Substitutions in a minibinder against a Kocuria HNH endonuclease

Target, an HNH endonuclease from Kocuria: MAGFTMATRRLILERDGATCVLCGKPYRPAFDSIHHRQARGMGGSKDPATNGAANGIVLCGSGTTGHHGWVESHRAEALALGLLVSRHGRQRPDEVPVSFDGGRTWIYLADDGSRLTTERKAS

Starting binder: SAEEERRRIMFFAVSQIPEEEFDEEEPEEIRRRMEEMRRIARRGEEASDEERERAFDELLEAIRRRHQ

Modelled complex:
Amino acid sequence: MAGFTMATRRLILERDGATCVLCGKPYRPAFDSIHHRQARGMGGSKDPATNGAANGIVLCGSGTTGHHGWVESHRAEALALGLLVSRHGRQRPDEVPVSFDGGRTWIYLADDGSRLTTERKAS
Amino acid sequence: SAEEERRRIMFFAVSQIPEEEFDEEEPEEIRRRMEEMRRIARRGEEASDEERERAFDELLEAIRRRHQ
Repeated sequence: MAGFTMATRRLILERDGATCVLCGKPYRPAFDSIHHRQARGMGGSKDPATNGAANGIVLCGSGTTGHHGWVESHRAEALALGLLVSRHGRQRPDEVPVSFDGGRTWIYLADDGSRLTTERKAS
Repeated sequence: SAEEERRRIMFFAVSQIPEEEFDEEEPEEIRRRMEEMRRIARRGEEASDEERERAFDELLEAIRRRHQ
């Protein structure tokens, strides 16, 4: 499947501690996923944000199993938590905050592989 | 403030989600609360920050209840 470069995958894994962001289980390359928050359009997107680290999160399972499967089958809830980013909005993944704890705390993801608090994003 | 701006960003992002992005199995409570956010968004300046925040917090609480 077309997706993140190996360098970008490494940034995402380092950022997420090589664990699922929703449950903390260790990432297993054969079974688990680096999920795109905002889907690529048909024909592949040339927008760097679609392929940047801010668009990826580590989730256990695949498109039908684990937390990756949950995100794909609970789209409204995932969108409300920033785990998905709608292509219909004009916002880029690094502009849309995300919560890994049901909305209790929120961060931004940056394309350099960092996580930013709301205060640090504003600075 | 940065937190106020973050809340505005998420409110806008969520209130603009078209229904065709929902799953057929989306719970009625989630759909109802998303619809309330859209109604508030359509009121524009007439809606207060407090109304927007309350509606979004209620949606988030509903999501959390489903995950217990």

All structures and binding outcomes described here were computed, and none was measured.

Trial 1. The binder received glutamine in place of Glu21, methionine in place of Phe56 and isoleucine in place of Leu59. On the target, Glu21 had formed a salt bridge with Arg75 and a hydrogen bond to Ser86, Phe56 had rested on Trp106, and Leu59 had grazed Ala80. Under these substitutions, predicted affinity fell sharply, and they were dropped. No reliable complex emerged, possibly because a charge pair and an aromatic contact were removed together.

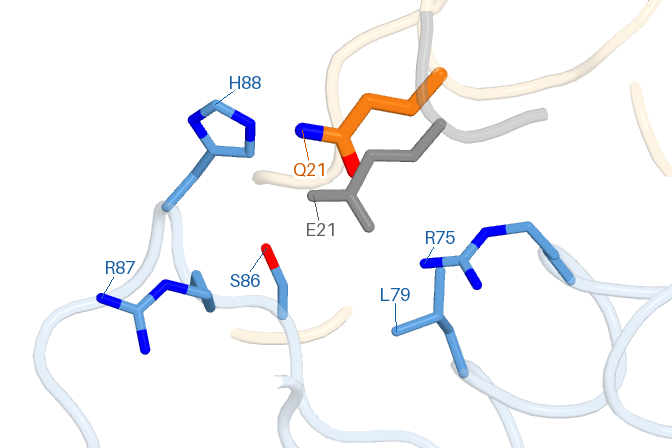
Glutamine (orange) in place of binder Glu21 (gray), laid onto the earlier pose, with target Arg75, Ser86 and His88 in blue. Dashes in these pictures mark polar contacts in a single prediction; the text counts only contacts that most of the models share.

Trial 2. Glutamate was put in place of Arg6, aspartate in place of Glu26 and lysine in place of Leu60. Arg6 had lain against the target's Pro97, Trp106, Tyr108 and Thr118, Glu26 against its Ala76, and Leu60 against its Gly103 and Trp106. The predicted affinity class was severely compromised, so the starting design stayed. The binder's placement was uncertain. Both Glu6 and Lys60 may have brought charge too close to the target's tryptophan.

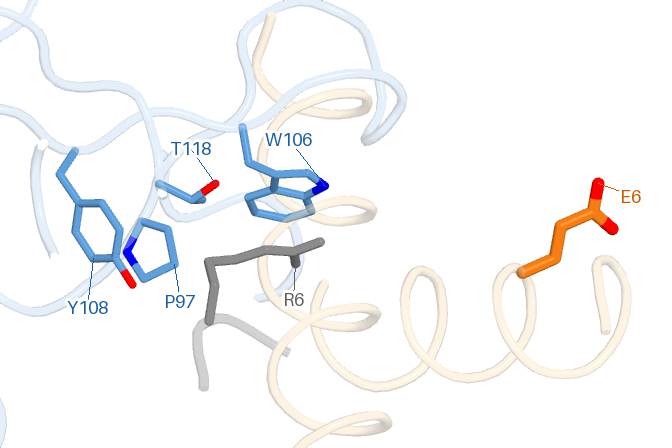
Glutamate in place of binder Arg6, laid onto the earlier pose, with target Pro97, Trp106 and Tyr108.

Trial 3. This variant had arginine in place of both Ile9 and Ile17, and threonine in place of Ile63. These isoleucines had, respectively, brushed the target's Pro97, covered its Leu79 and leaned on its Glu77. Modelled binding deteriorated greatly versus the best design so far, and the variant was discarded. It had no dependable pose, perhaps because polar groups had replaced nonpolar packing on each side of the site.

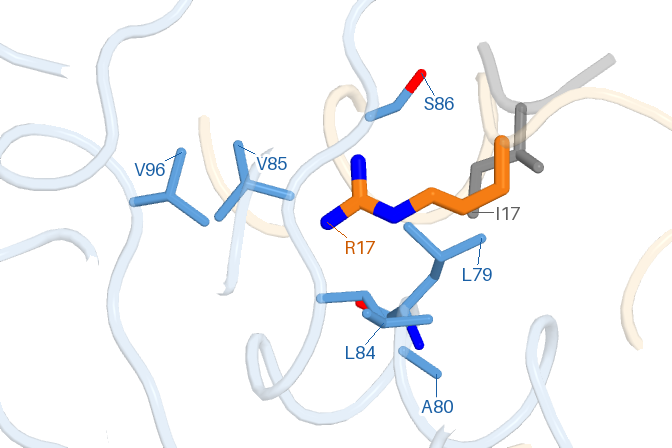
Arginine in place of binder Ile17, laid onto the earlier pose, with target Leu79, Leu84 and Val96.

Trial 4. Glutamine went in place of Asp23, which had touched the target's Ser73, and in place of Leu60, which had met its Gly103 and Trp106. With this pair, predicted affinity went down steeply, and neither was kept. Gln23 only skimmed the target. Gln60 hydrogen-bonded to the backbone of target Ala80, but binder Phe56 lost Trp106. The new bond apparently could not make up for poorer nonpolar packing.

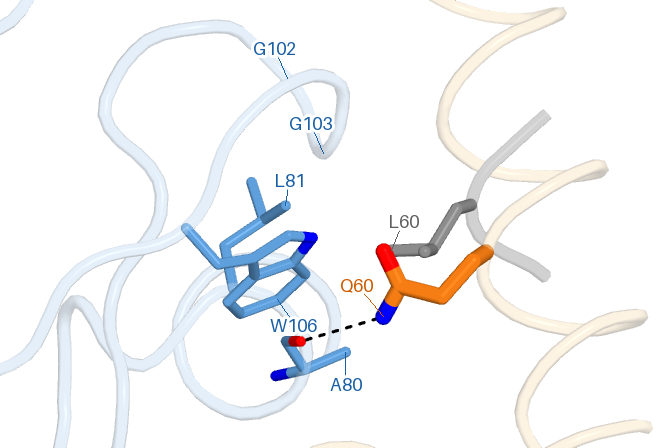
Glutamine in place of binder Leu60, with target Ala80, Gly103 and Trp106.

Trial 5. The substitutions were valine in place of Ile9, which had grazed the target's Pro97, and leucine in place of Arg66, which had formed a salt bridge with its Glu77. The predicted affinity class improved, and both were carried forward. Val9 settled on Pro97, while Leu66 made no lasting contact. Binder Glu3 and Arg6 gained hydrogen bonds to the backbone of target Trp106, and Arg7 packed against that residue. A closer seating of the binder's first helix may have outweighed the lost salt bridge.

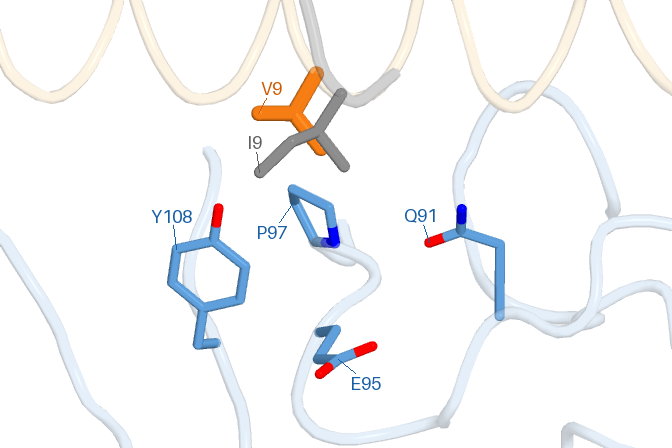
Valine in place of binder Ile9, with target Glu95, Pro97 and Tyr108.

Trial 6. The binder took aspartate in place of Glu3, isoleucine in place of Met34 and histidine in place of Arg64. Glu3 and Arg64 had hydrogen-bonded to the target backbone at Trp106 and Gly102, respectively, and Met34 had brushed its Ala76. Modelled binding deteriorated versus the best design so far, which was retained. Ile34 still brushed Ala76, but Asp3 and His64 held no stable contact, probably being too short to reach the backbone.

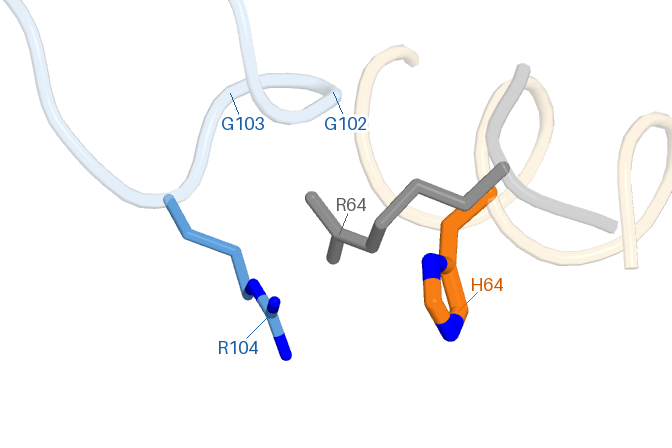
Histidine in place of binder Arg64, with target Gly102, Gly103 and Arg104.

Trial 7. Histidine was tried in place of Glu3, the partner of the target's Trp106 backbone, with methionine in place of Val14, which had sat on its Ala80. Under this pair, predicted affinity dropped heavily, and both were rejected. The complex could not be modelled with confidence. Histidine may have missed the backbone bond, or methionine may have crowded a spot suited to valine.

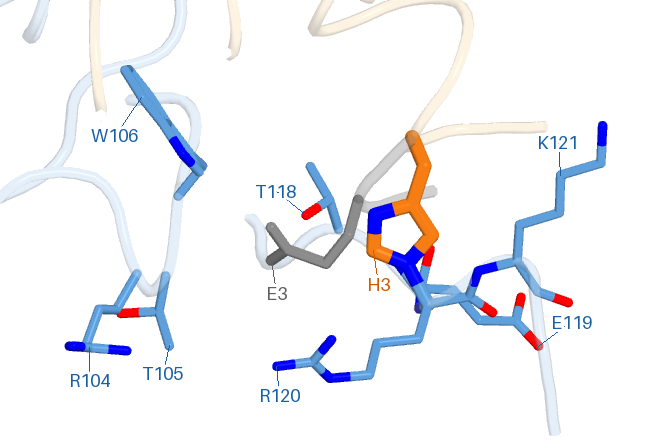
Histidine in place of binder Glu3, with target Thr105, Trp106 and Thr118.

Trial 8. This trial put tryptophan in place of Asp23 and arginine in place of Ile63. Asp23 had by then been hydrogen-bonded to the backbone of target Arg75, and Ile63 had rested on target Glu77. The predicted affinity class was badly compromised, and the variant was set aside. No convincing pose was found. Although arginine could in principle pair with Glu77, the fit of a compact side chain may have mattered more there.

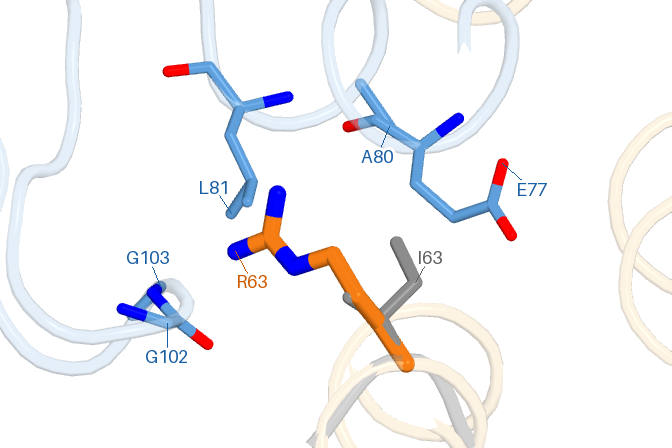
Arginine in place of binder Ile63, laid onto the earlier pose, with target Glu77, Ala80 and Leu81.

Trial 9. Glutamine went in place of Glu3, which had bonded to the target's Trp106 backbone, and valine in place of Ala13, which had lacked a regular partner. Modelled binding improved over the best design so far, and both were adopted. Gln3 preserved the bond and also packed against target Thr105 and Trp106, while Val13 reached target Gln91. Glutamine offers glutamate's reach without its charge, which may have allowed closer packing, though valine could also have supplied the gain.

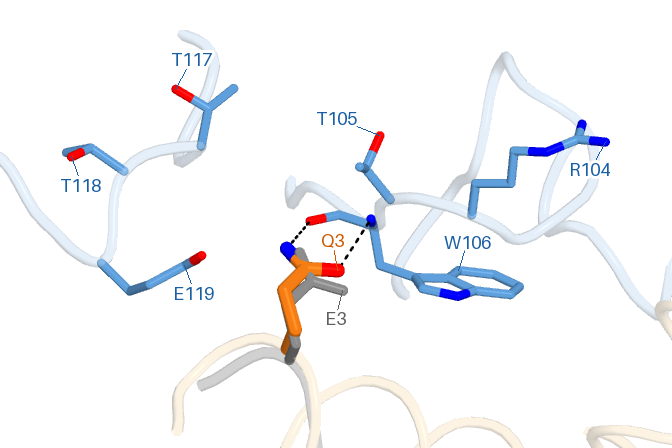
Glutamine in place of binder Glu3, with target Thr105 and Trp106.

Trial 10. The variant carried leucine in place of Pro27 and tyrosine in place of Met34, residues that had only skimmed the target's Glu77 and Ala76, respectively. Under these substitutions, predicted affinity went down sharply, and they were abandoned. The pose was unreliable, and such faint contacts did not explain the loss. Removing a loop proline or adding a bulky ring might have disturbed the binder's own shape.

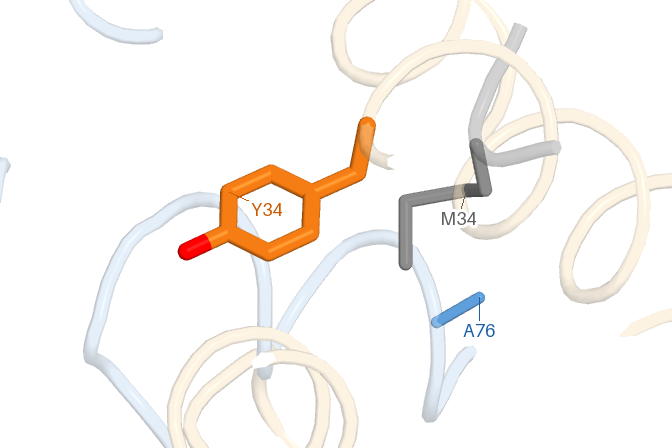
Tyrosine in place of binder Met34, laid onto the earlier pose, with target Ala76.

Trial 11. Threonine was put in place of Ala2, which had touched the target's Glu119, and glutamine in place of Met10, which had lain on its Val96, Pro97 and Trp106. The predicted affinity class was essentially unaltered, and the best design so far stood. Thr2 grazed target Thr118. Gln10 kept Pro97 and Trp106 and hydrogen-bonded to the target backbone at Leu79 and Ala80, which plausibly repaid the cost of burying a polar group.

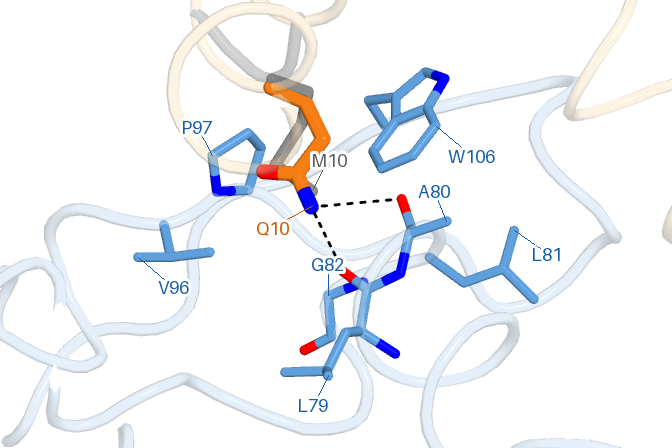
Glutamine in place of binder Met10, with target Leu79, Ala80, Pro97 and Trp106.

Trial 12. The binder received alanine in place of Val13 and valine in place of Ile17, which had packed against the target's Gln91 and Leu79, respectively. Modelled binding deteriorated markedly versus the best design so far, and neither was retained. Ala13 made a backbone hydrogen bond to Gln91 and Val17 still met Leu79, but binder Gln3 lost its hold on target Thr105 and Trp106. The smaller side chains may have let the first helix shift.

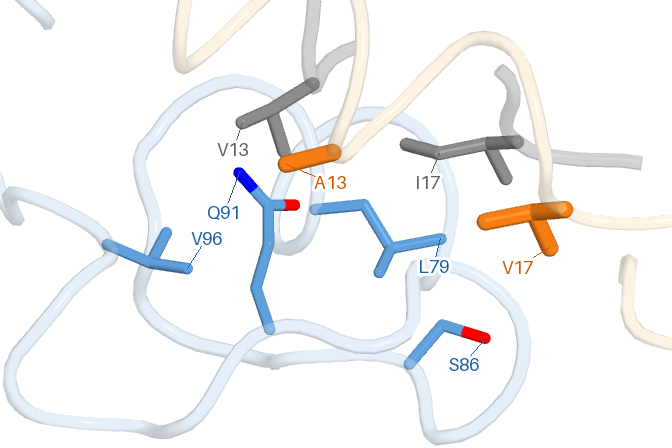
Alanine in place of binder Val13 and valine in place of Ile17, with target Leu79 and Gln91.

Trial 13. Phenylalanine went in place of Val14, the neighbor of target Ala80, and serine in place of Leu60, which had covered target Gly103 and Trp106. Under this pair, predicted affinity fell steeply, and the variant was dropped. No trustworthy complex resulted. Phenylalanine was probably too large for its position, and serine too small and polar to cover the tryptophan.

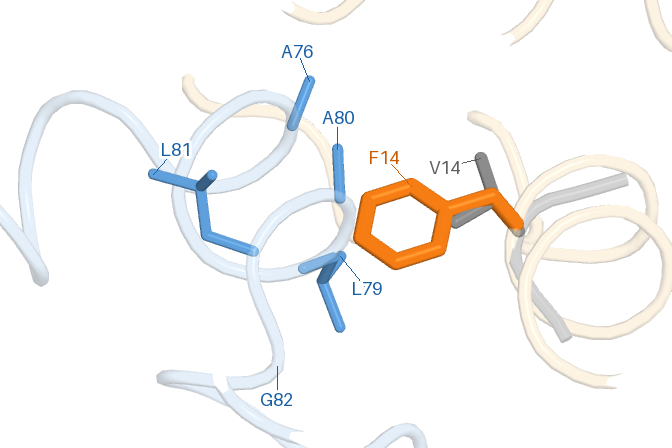
Phenylalanine in place of binder Val14, laid onto the earlier pose, with target Leu79, Ala80 and Leu81.

Trial 14. Leucine was put in place of both Arg6 and Phe22, and arginine in place of Leu66. Arg6 had packed on the target's Pro97, Trp106 and Tyr108 and bonded to its backbone at Trp106, Leu116 and Thr117. Phe22 had touched target Ala76, and Leu66 had made no stable contact. The predicted affinity class improved, and all three were carried forward. Leu6 lay against target Trp106, Ile107 and Tyr108, and Leu22 kept Ala76. Binder Arg66 and Glu21 regained salt bridges with target Glu77 and Arg75, respectively. Nonpolar packing and charge pairing together probably outweighed the lost hydrogen bonds.

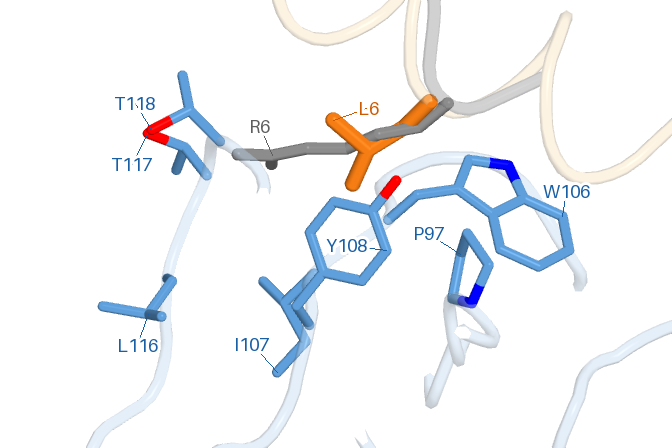
Leucine in place of binder Arg6, with target Trp106, Ile107 and Tyr108.

Trial 15. The substitutions were arginine in place of Leu22 and leucine in place of Ile63, which had rested on the target's Ala76 and Glu77, respectively. Modelled binding deteriorated greatly versus the best design so far, and both were discarded. Leu63 still met Glu77, but Arg22 found no steady partner and the binder shifted. Repulsion from target Arg75 or leucine's different branching could have been responsible.

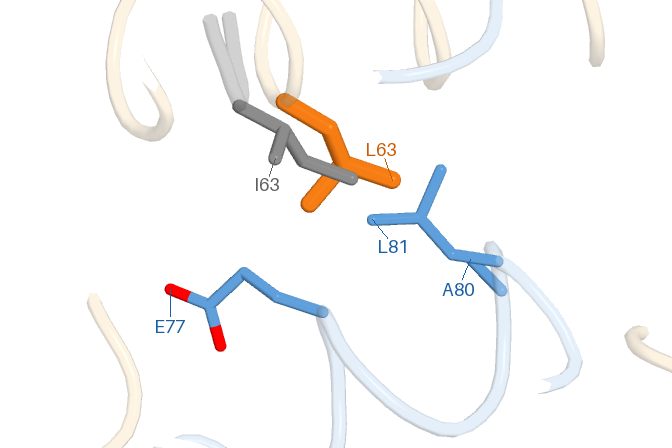
Leucine in place of binder Ile63, with target Glu77, Ala80 and Leu81.

Trial 16. Tryptophan was tried in place of Arg7, which had leaned on target Trp106, with lysine in place of Ile63, which had leaned on target Glu77. Under these substitutions, predicted affinity dropped heavily, and neither was kept. The binder could not be placed reliably. As in trial 8, a positive charge near Glu77 seemed a poor exchange for isoleucine, although the added tryptophan may have shared the blame.

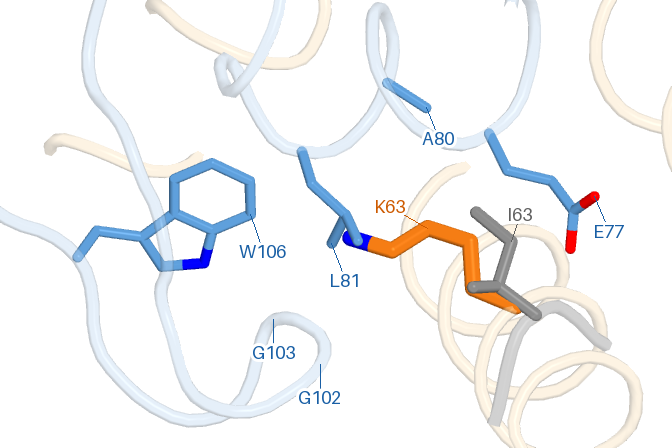
Lysine in place of binder Ile63, laid onto the earlier pose, with target Glu77, Ala80 and Leu81.

Trial 17. This variant had arginine in place of Gln3, alanine in place of Val14 and tyrosine in place of Phe56. Gln3 and Phe56 had both engaged the target's Trp106, and Val14 its Ala80. The predicted affinity class was severely compromised, and the variant was rejected. Arg3 and Ala14 made no lasting contacts, Tyr56 bonded to the Ala80 backbone instead of packing on Trp106, and binder Arg7 also left Trp106. Uncovering the tryptophan was a likely cause.

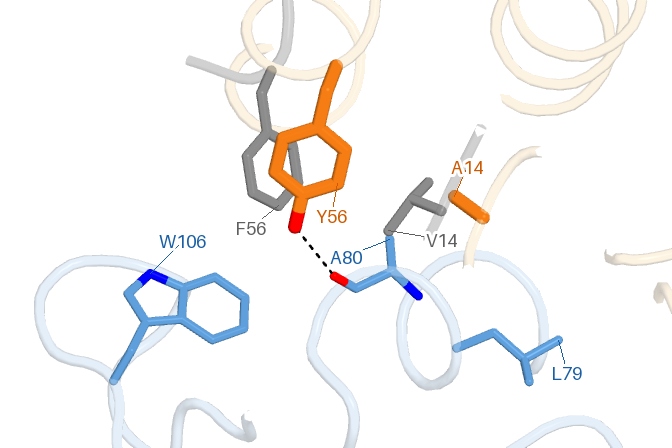
Tyrosine in place of binder Phe56 and alanine in place of Val14, with target Ala80 and Trp106.

Trial 18. Glutamate went in place of Leu60, which had packed on the target's Gly103 and Trp106, and tyrosine in place of Ile63, which had packed on its Glu77. Modelled binding deteriorated sharply versus the best design so far, which stayed. Tyr63 added a hydrogen bond to the Glu77 backbone, but Glu60 hardly reached the target, and binder Arg64 lost its bond to target Gly102. Charge beside Trp106 and extra bulk beside Glu77 may have unseated the binder's third helix.

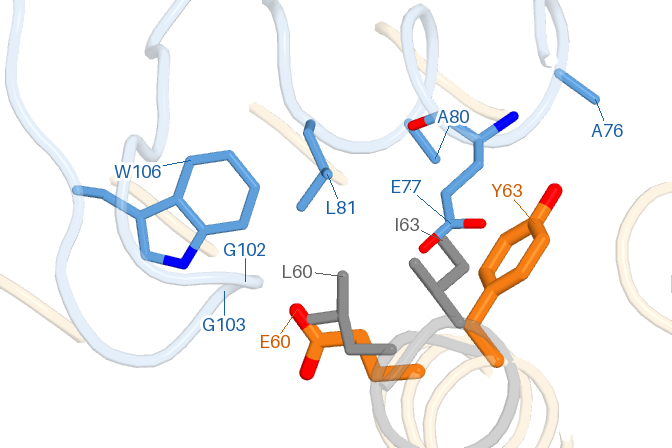
Tyrosine in place of binder Ile63 and glutamate in place of Leu60, with target Glu77, Gly103 and Trp106.

Trial 19. The binder took isoleucine in place of Val9, which had sat on target Pro97, and valine in place of Glu26, which had touched target Ala76 and bonded to its backbone. Under this pair, predicted affinity held about steady, and the substitutions were not adopted. Both new residues kept the packing, and binder Glu21 traded its salt bridge with target Arg75 for a bond to the Arg87 backbone. Either branched side chain seemed acceptable at position 9.

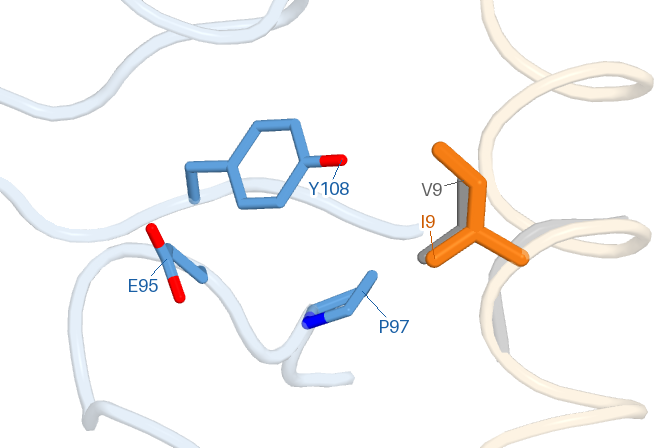
Isoleucine in place of binder Val9, with target Glu95, Pro97 and Tyr108.

The best design overall came from trial 14: SAQEELRRVMFFVVSQIPEEELDEEEPEEIRRRMEEMRRIARRGEEASDEERERAFDELLEAIRRRHQ

It differed from the start by Gln3, Leu6, Val9, Val13 and Leu22. Its interface was modelled with confidence, and its predicted binding was far better than that of the starting design.

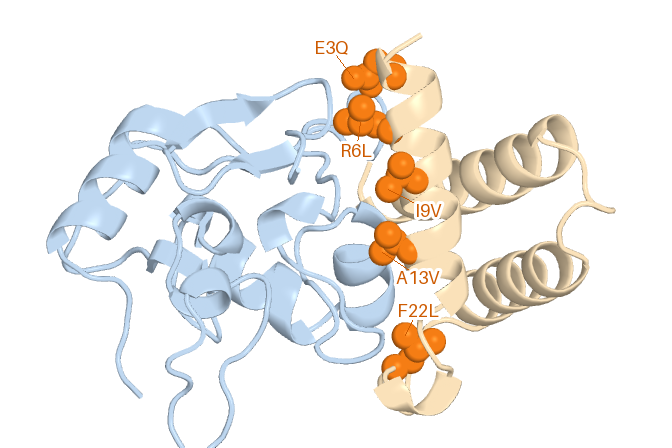
The final complex, with the target in pale blue, the binder in pale orange and side chains that differ from the start as orange spheres.

Because substitutions were always made together, the preferences at single positions remained inferences. The predictions favored a binder that surrounded target Trp106, with glutamine at position 3 bonding to its backbone and Leu6, Arg7, Met10, Phe56 and Leu60 packed against it. Glutamine was tolerated at position 10, where it found backbone partners. They also favored branched nonpolar binder residues: valine or isoleucine at 9 on target Pro97, Val14 on Ala80, Ile17 on Leu79 and Ile63 on Glu77. Around this core, binder Arg64 bonded to the target's Gly102 backbone, and binder Glu21 and Arg66 paired with target Arg75 and Glu77, although improvement was possible without Arg66.

The predictions disfavored polar or charged residues at binder position 60, larger or smaller residues at 14, and aspartate, histidine or arginine at 3. Every variant that replaced Ile17, Phe56 or Ile63 also had much weaker predicted binding, even when it gained a hydrogen bond.